# Changing a nanobody against a Microbacterium DUF3168 domain-containing protein

Target, the DUF3168 domain-containing protein: MVGYAELRARLENDLLAEIPAGTFQFVPVQKNIDRPSKPTLMLKLSSVSRHVAAQGVLMPTFVLTVISEKTDPGQADQHLDELLDILLAPIQRLRWVAFRGADKVSFQSKYTAYDIQLEALTAIKKAE

Starting nanobody: EVQLVESGGGLVQAGGSLRLFCAASGFLSSSNPGAWLRQAPGKRREWVALILSSGTAYYADSVKDRFTISRDNAKNTVSLQMNSLKPEDTAIYFCARYLRGRGALWGQGTQVTVSS

Backbone model:
């Protein structure tokens, strides 16, 4: 049975293969961010739900948080919209997850971010 | 249909410079970030540089301070100035453009060969 840590690692690897390397940095969810020089990505398991049609199947929902390094709200807002466009391209190519929405949120009362909701669509393939 | 055409590749000695161009044939959305990637023989394709519609640019650590990505909105081009070239910069260089709702579009690639 594939665990949630393995599923998170797979999602991170699939995203990293498709996003512009060097544009983003991945940091642990619990780590504070202080004056980063580039956008930050965090990936966490947000929730787990039961599959509506398949008994015994669980549907994880992940949140990919992208944080703008810009502290001016107007600059951060525009910056995040373009970063979202870049991230949605690889997400749409992943056949095993679905984009469910994105919300702008505050991060550390200083930065603006998007929380991007990603749901696993079907039964998770065994690791090879 | 939008197509991307790279040009400017070739053979150059180490320490030399090249400028790559990426021209789009067709209409692009107002937000169209541009990027350059490269793939060396036997290696995974890697991102080199990205430029946002605002002009904000990002670089891979391996090319930072040697390469400069830029855009010309009037000509609808994205270019890559490559200075202080090293043999490890030898690769096929691909242009990419991000279009809202379409994902990334890719060019055919242009060969850059840096001889020692």
């Amino acid at each position: 049975m594939v665990g949630y840590a393995e599923l998170r690692a797979r999602l991170e690897n699939d995203l990293l293969a498709e996003i512009p390397a060097g544009t983003f940095q991945f940091v642990p969810v619990q780590k504070n961010i202080d004056r980063p020089s580039k956008p930050t990505l965090m990936l966490k398991l947000s929730s787990v739900s039961r599959h509506v049609a398949a008994q015994g199947v669980l549907m994880p929902t992940f949140v990919l948080t992208v944080i703008s390094e810009k502290t001016d709200p107007g600059q951060a807002d525009q910056h995040l919209d373009e970063l979202l466009d870049i991230l949605l391209a690889p997400i749409q190519r992943l056949r095993w997850v679905a984009f469910r929405g994105a919300d702008k949120v505050s991060f550390q009362s200083k930065y603006t971010a998007y929380d991007i909701q990603l749901e696993a669509l079907t039964a998770i393939k065994k690791a090879e | 249909e939008v197509q991307l055409v790279e040009s400017g590749g070739g053979l150059v000695q180490a320490g030399g410079s090249l400028r790559l161009f990426c021209a789009a044939s067709g209409f692009l959305s107002s937000s169209n970030p541009g990027a350059w990637l490269r793939q060396a023989p036997g290696k995974r394709r890697e991102w080199v540089a990205l430029i946002l519609s605002s002009g904000t640019a990002y670089y891979a650590d391996s090319v930072k301070d040697r390469f400069t990505i830029s855009r010309d909105n009037a000509k609808n081009t994205v270019s890559l100035q490559m200075n202080s070239l090293k043999p490890e910069d030898t690769a096929i260089y691909f242009c990419a453009r991000y279009l809202r709702g379409r994902g990334a579009l890719w060019g055919q690639g242009t060969q850059v060969t840096v001889s020692s």

The site combined a helical stretch of the target, carrying His79, the acidic Glu82 and Asp85, and the hydrophobic Ile86, with loops around Ile19 to Thr23 and Pro39. On the binder, Pro33, Leu50, Leu52, Ser53, Tyr98 and Arg100 met the helix, framework Trp47 lay against the first loop, and Tyr58 bridged loops and helix. Numbering is sequential along each chain and follows no antibody scheme.

All structures and binding changes came from computation, not measurement. Each variant was compared with its parent sequence, the best design up to that point.

## L52Q+Y58F

According to the model, L52Q+Y58F likely diminished binding greatly. In the parent's CDR2, Leu52 had rested against target Glu82, while Tyr58 had touched target Thr23 and Pro39 and hydrogen-bonded to His79. The changes made one side chain polar and removed the other's hydroxyl. The variant could not be placed reliably, and neither change could be blamed alone.

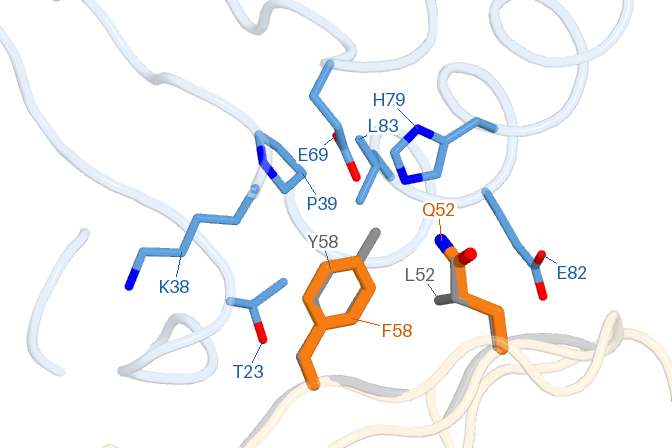
L52Q+Y58F laid onto the parent's pose near target Thr23, His79 and Glu82, with old side chains gray, new ones orange and target residues blue. Only one of the repeated predictions is pictured each time, with dashes for its possible hydrogen bonds; the text counts only contacts that most of the models share.

## S53R

With S53R applied, predicted binding went down. Ser53 in CDR2 had hydrogen-bonded to target Glu82 through both backbone and side chain. Arginine kept the backbone bond and formed salt bridges with Glu82 and Asp85, but binder Pro33 lost its contact with Glu82. Complementary charge apparently did not make up for the close fit of a small hydroxyl.

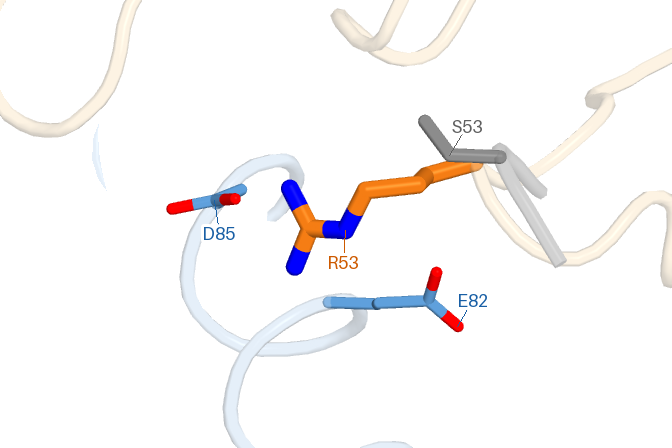
S53R beside target Glu82 and Asp85.

## S31E+Y58H

Were the binder to take on S31E+Y58H, the expected result would be a loss of binding. Position 31 in CDR1 only grazed the target either way, though glutamate brought negative charge toward an acidic surface. His58 kept tyrosine's contact with target Thr23 but lost Pro39 and the hydrogen bond to His79. Either change could have contributed.

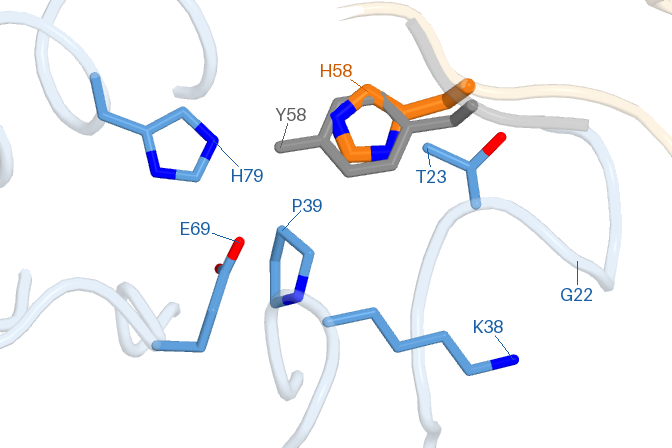
Y58H among target residues including Thr23, Pro39 and His79.

## R100A

Following R100A, the modelled complex showed essentially unchanged binding. Arg100 in CDR3 had lain against target Asp85 in a salt bridge, whereas alanine scarcely reached it. The bridge may have been worth little, as often happens when water competes for the charges. The parent kept arginine.

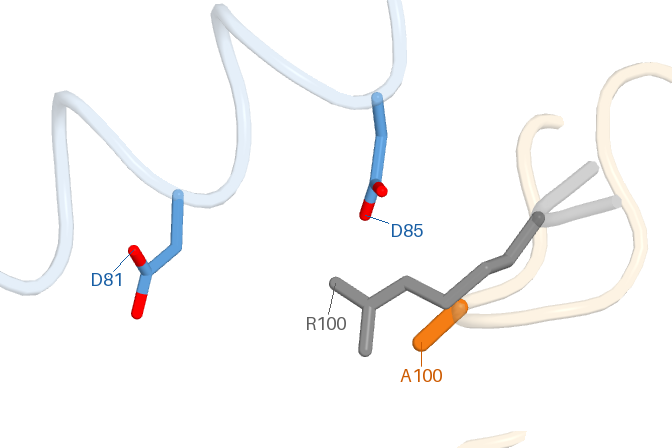
R100A near target Asp81 and Asp85.

## N32T

The predicted effect of N32T on binding was neutral. Both side chains at this CDR1 position only brushed target Glu82, so there was probably little to gain or lose. The change was not kept.

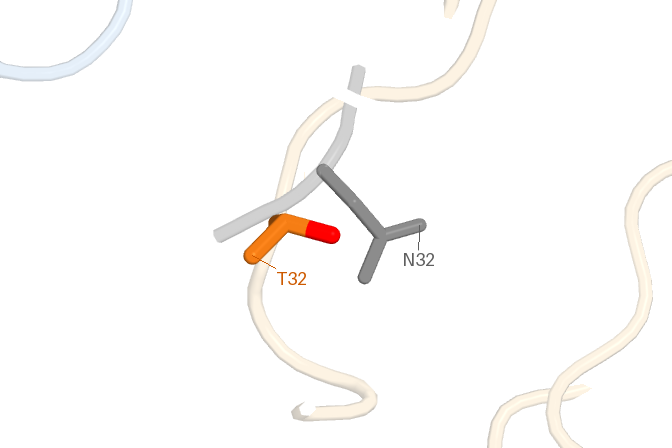
N32T, with no target residue close enough to draw.

## S54P

By the model's account, S54P likely weakened binding. Ser54 in CDR2 had only skimmed target Glu82, and proline made no steady contact. So small a difference hardly explained the loss, but proline restricts the backbone and may have disturbed neighbouring Ser53.

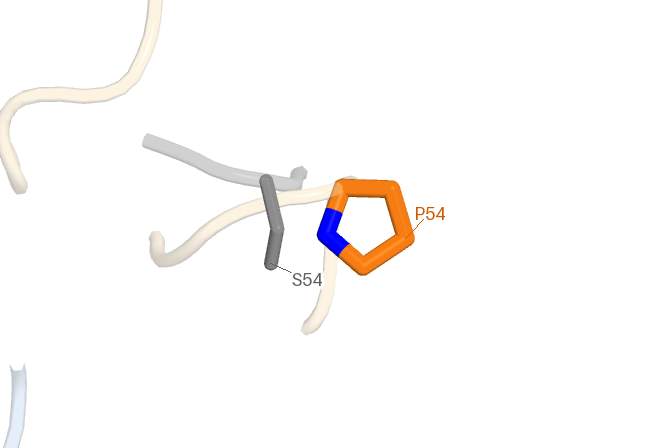
S54P, with no target residue within drawing distance.

## L50F

When L50F was applied, computed binding fell sharply. Leu50 in CDR2 had made a hydrophobic contact with target Ile86, and the variant had no dependable docking position. Phenylalanine is also hydrophobic, so its larger, flatter shape was the likelier problem.

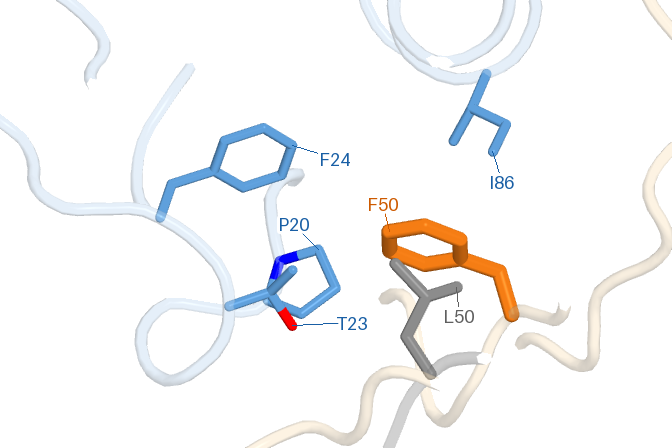
L50F with target Pro20, Thr23, Phe24 and Ile86.

## A104L

Giving the binder A104L resulted in a predicted improvement in binding. Ala104 in CDR3 had been in marginal contact with target Ala89, and leucine found no consistent partner, so the contacts did not explain the gain. A104L entered the parent sequence.

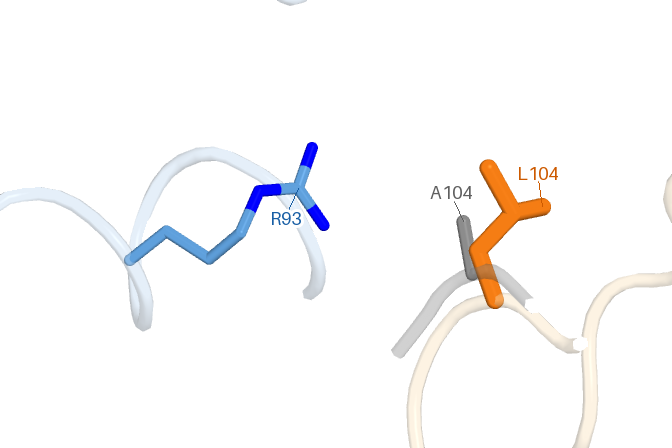
A104L near target Arg93.

## L52N

Following L52N, the complex showed severely impaired binding in the model. Binder Leu52 had leaned on target Glu82, and with asparagine no trustworthy arrangement emerged. Asparagine is similar in size but polar, suggesting that this position needed a nonpolar surface, consistent with the earlier variant containing Gln52.

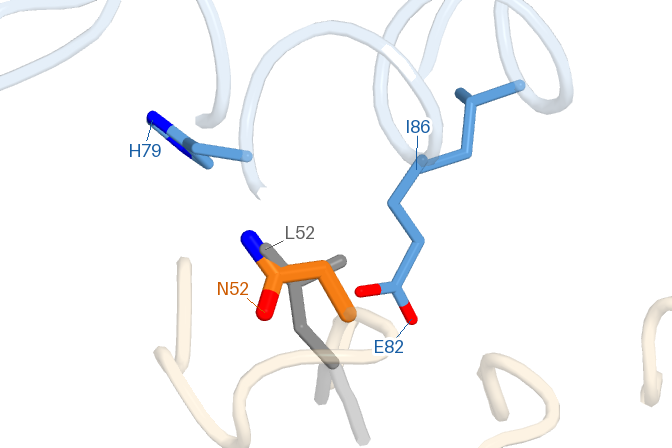
L52N laid onto the parent's pose beside target His79, Glu82 and Ile86.

## Y58P

The computed effect of Y58P on binding was strongly negative. Binder Tyr58 had spanned target Thr23, Pro39 and His79, while the variant's placement was uncertain. Proline has neither that reach nor a hydroxyl, and it may also have distorted the binder's backbone.

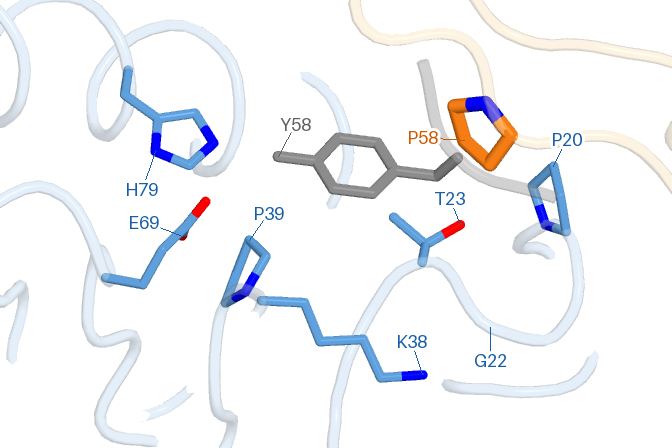
Y58P with target residues including Thr23, Pro39 and His79.

## L52F

From what the model said, L52F likely enhanced binding. Where binder Leu52 had met only target Glu82, phenylalanine lay against His79, Glu82, Leu83 and Ile86. Its broad ring plausibly covered the helix more fully. Nearby, binder Thr56 gained packing and a hydrogen bond with target Lys70, and binder Tyr58 a hydrogen bond with target Glu69. L52F joined A104L in the parent sequence.

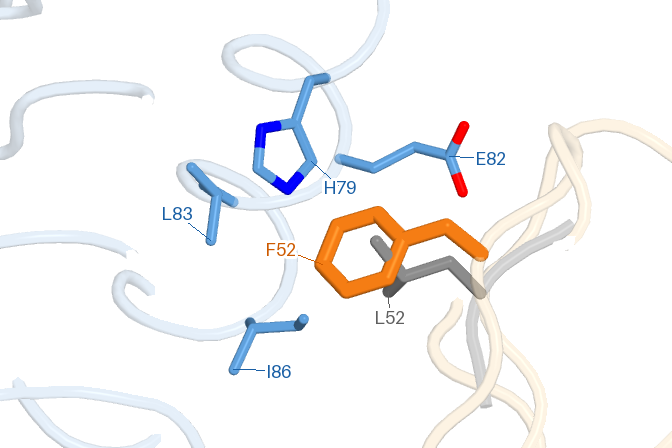
L52F against target His79, Glu82, Leu83 and Ile86.

## F52I

Once F52I was applied, predicted binding dropped steeply. Binder Phe52 had covered the target helix from His79 to Ile86, but isoleucine yielded no convincing complex. Hydrophobicity alone seemed insufficient: isoleucine is smaller than phenylalanine and, unlike the tolerated leucine, branches right beside the backbone.

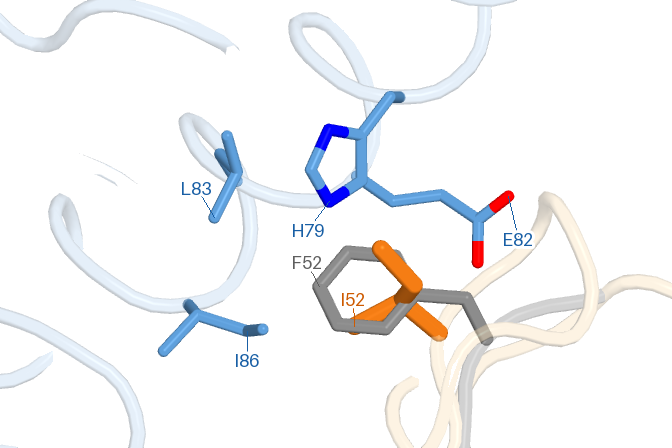
F52I laid onto the parent's pose near target His79, Glu82, Leu83 and Ile86.

## Y58N

Were the binder to adopt Y58N, a large loss of binding would be expected. In this parent, Tyr58 had contacted target Thr23, Lys38 and Pro39 and hydrogen-bonded to Glu69 and His79. Asparagine bonded instead to Thr23 and the backbone of Ala21 and Gly22. Binder Trp47 gained contact with target Ile19, but binder Thr56 lost target Lys70. The new hydrogen bonds apparently could not replace tyrosine's ring and reach.

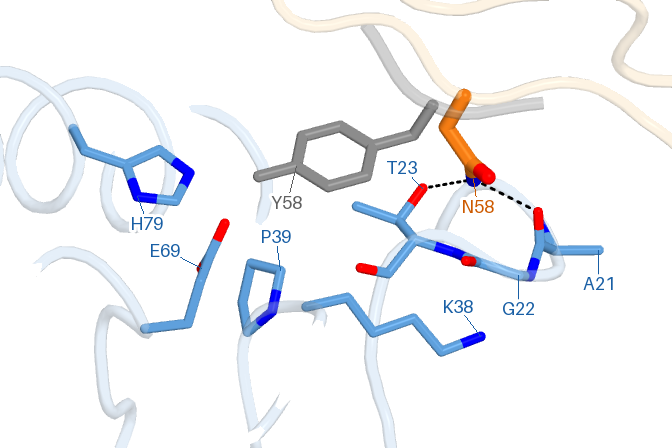
Y58N among target residues including Ala21, Gly22, Thr23, Glu69 and His79.

## P33S

After P33S, the modelled complex showed impaired binding. Pro33 in CDR1 had sat against target Glu82 and Ile86, which serine hardly reached, and binder Arg100 lost its packing against target Asp85. Proline probably supplied both a compact nonpolar surface and loop rigidity.

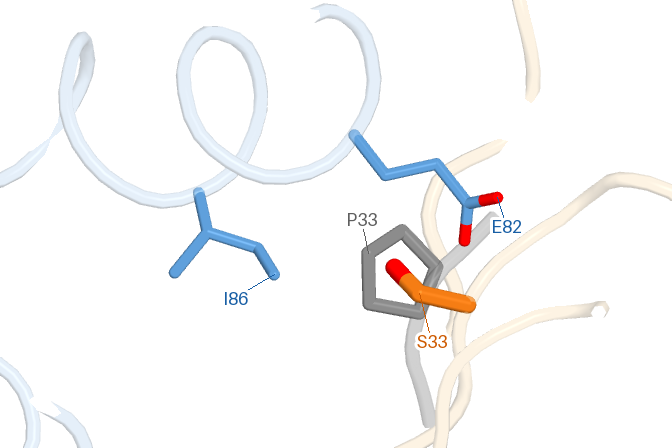
P33S beside target Glu82 and Ile86.

## F52Y

The effect of F52Y on predicted binding was heavily negative. Binder Phe52 had nestled against target His79, Glu82, Leu83 and Ile86, whereas the tyrosine variant could not be positioned with confidence. The added hydroxyl may have lacked room or a bonding partner on this partly hydrophobic patch.

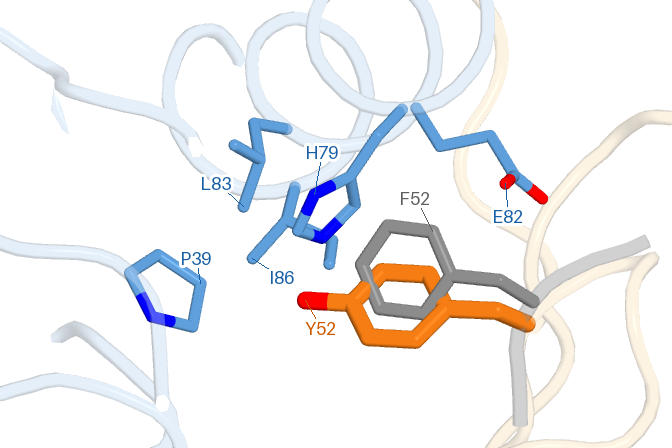
F52Y laid onto the parent's pose near target Pro39, His79, Glu82, Leu83 and Ile86.

## S31N+Y98G

The model indicated that S31N+Y98G likely strengthened binding. Binder Ser31 had only grazed target Glu82, whereas Asn31 lay against target Gln78 and made a backbone hydrogen bond to it. In CDR3, Tyr98 had contacted target Ile86, while glycine merely brushed Asp85.

The binder also shifted. Its Trp47 gained contacts with target Ile86 and Pro90 and a hydrogen bond to the Glu18 backbone, while its Phe52 lost target Ile86 and its Thr56 lost target Lys70. Removing a bulky ring may have allowed this resettling, but neither change was tested alone. Both were kept.

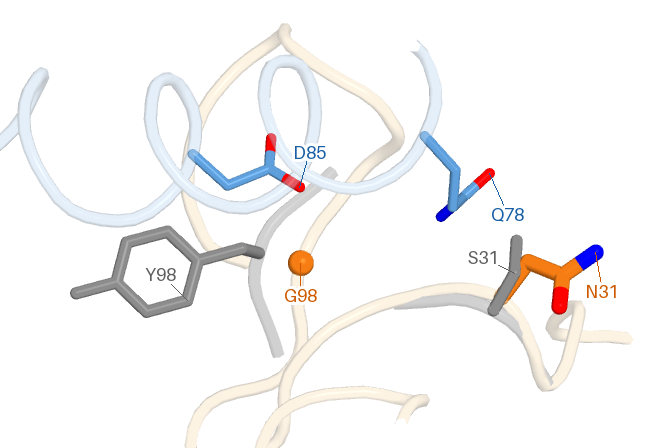
S31N+Y98G near target Gln78 and Asp85, with the old binder laid onto the new pose.

## The resulting design

The best design carried S31N+L52F+Y98G+A104L: EVQLVESGGGLVQAGGSLRLFCAASGFLSSNNPGAWLRQAPGKRREWVALIFSSGTAYYADSVKDRFTISRDNAKNTVSLQMNSLKPEDTAIYFCARGLRGRGLLWGQGTQVTVSS

It was predicted to bind far better than the starting nanobody, with a confidently modelled interface. The backbone of binder residues 99 to 103 hydrogen-bonded to target Asp85, against which binder Leu104 now rested. Binder Tyr58 lay against target Gly22 and Thr23, without its earlier hydrogen bonds. Framework Arg44 formed a salt bridge with target Glu18, although it also sat near the like-charged target Arg93.

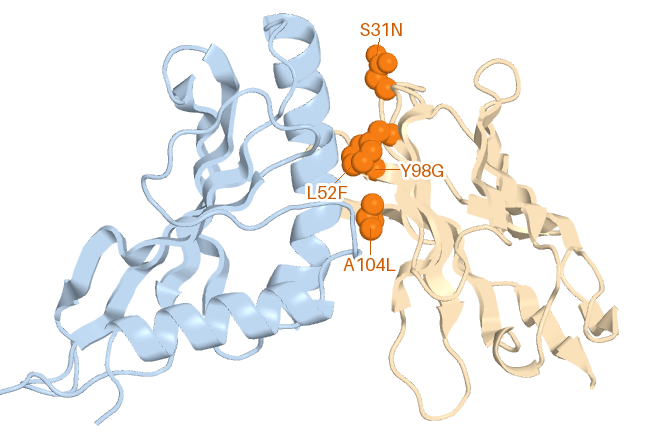
The whole final complex, with the target pale blue, the binder pale orange and side chains that differ from the start as orange spheres.

## What this target wants from a binder

The predictions favored closely fitted nonpolar side chains against the target helix: proline at binder position 33, leucine at 50 and phenylalanine at 52. Around them, they favored a small hydrogen-bonding serine at 53 for target Glu82, and tyrosine at 58 against the loop carrying target Thr23. Binder Trp47 and the CDR3 backbone also carried the final interface, while the Arg100 side chain appeared dispensable where tested. Leu104 was favored for unclear reasons, and Asn31 and Gly98 were supported only as a pair.

The predictions argued against polar or beta-branched residues at 52, even tyrosine, and against phenylalanine at 50, arginine at 53, serine at 33, proline at 54 and smaller residues at 58. Although the helix was acidic, they rewarded matching its shape more than forming salt bridges with it.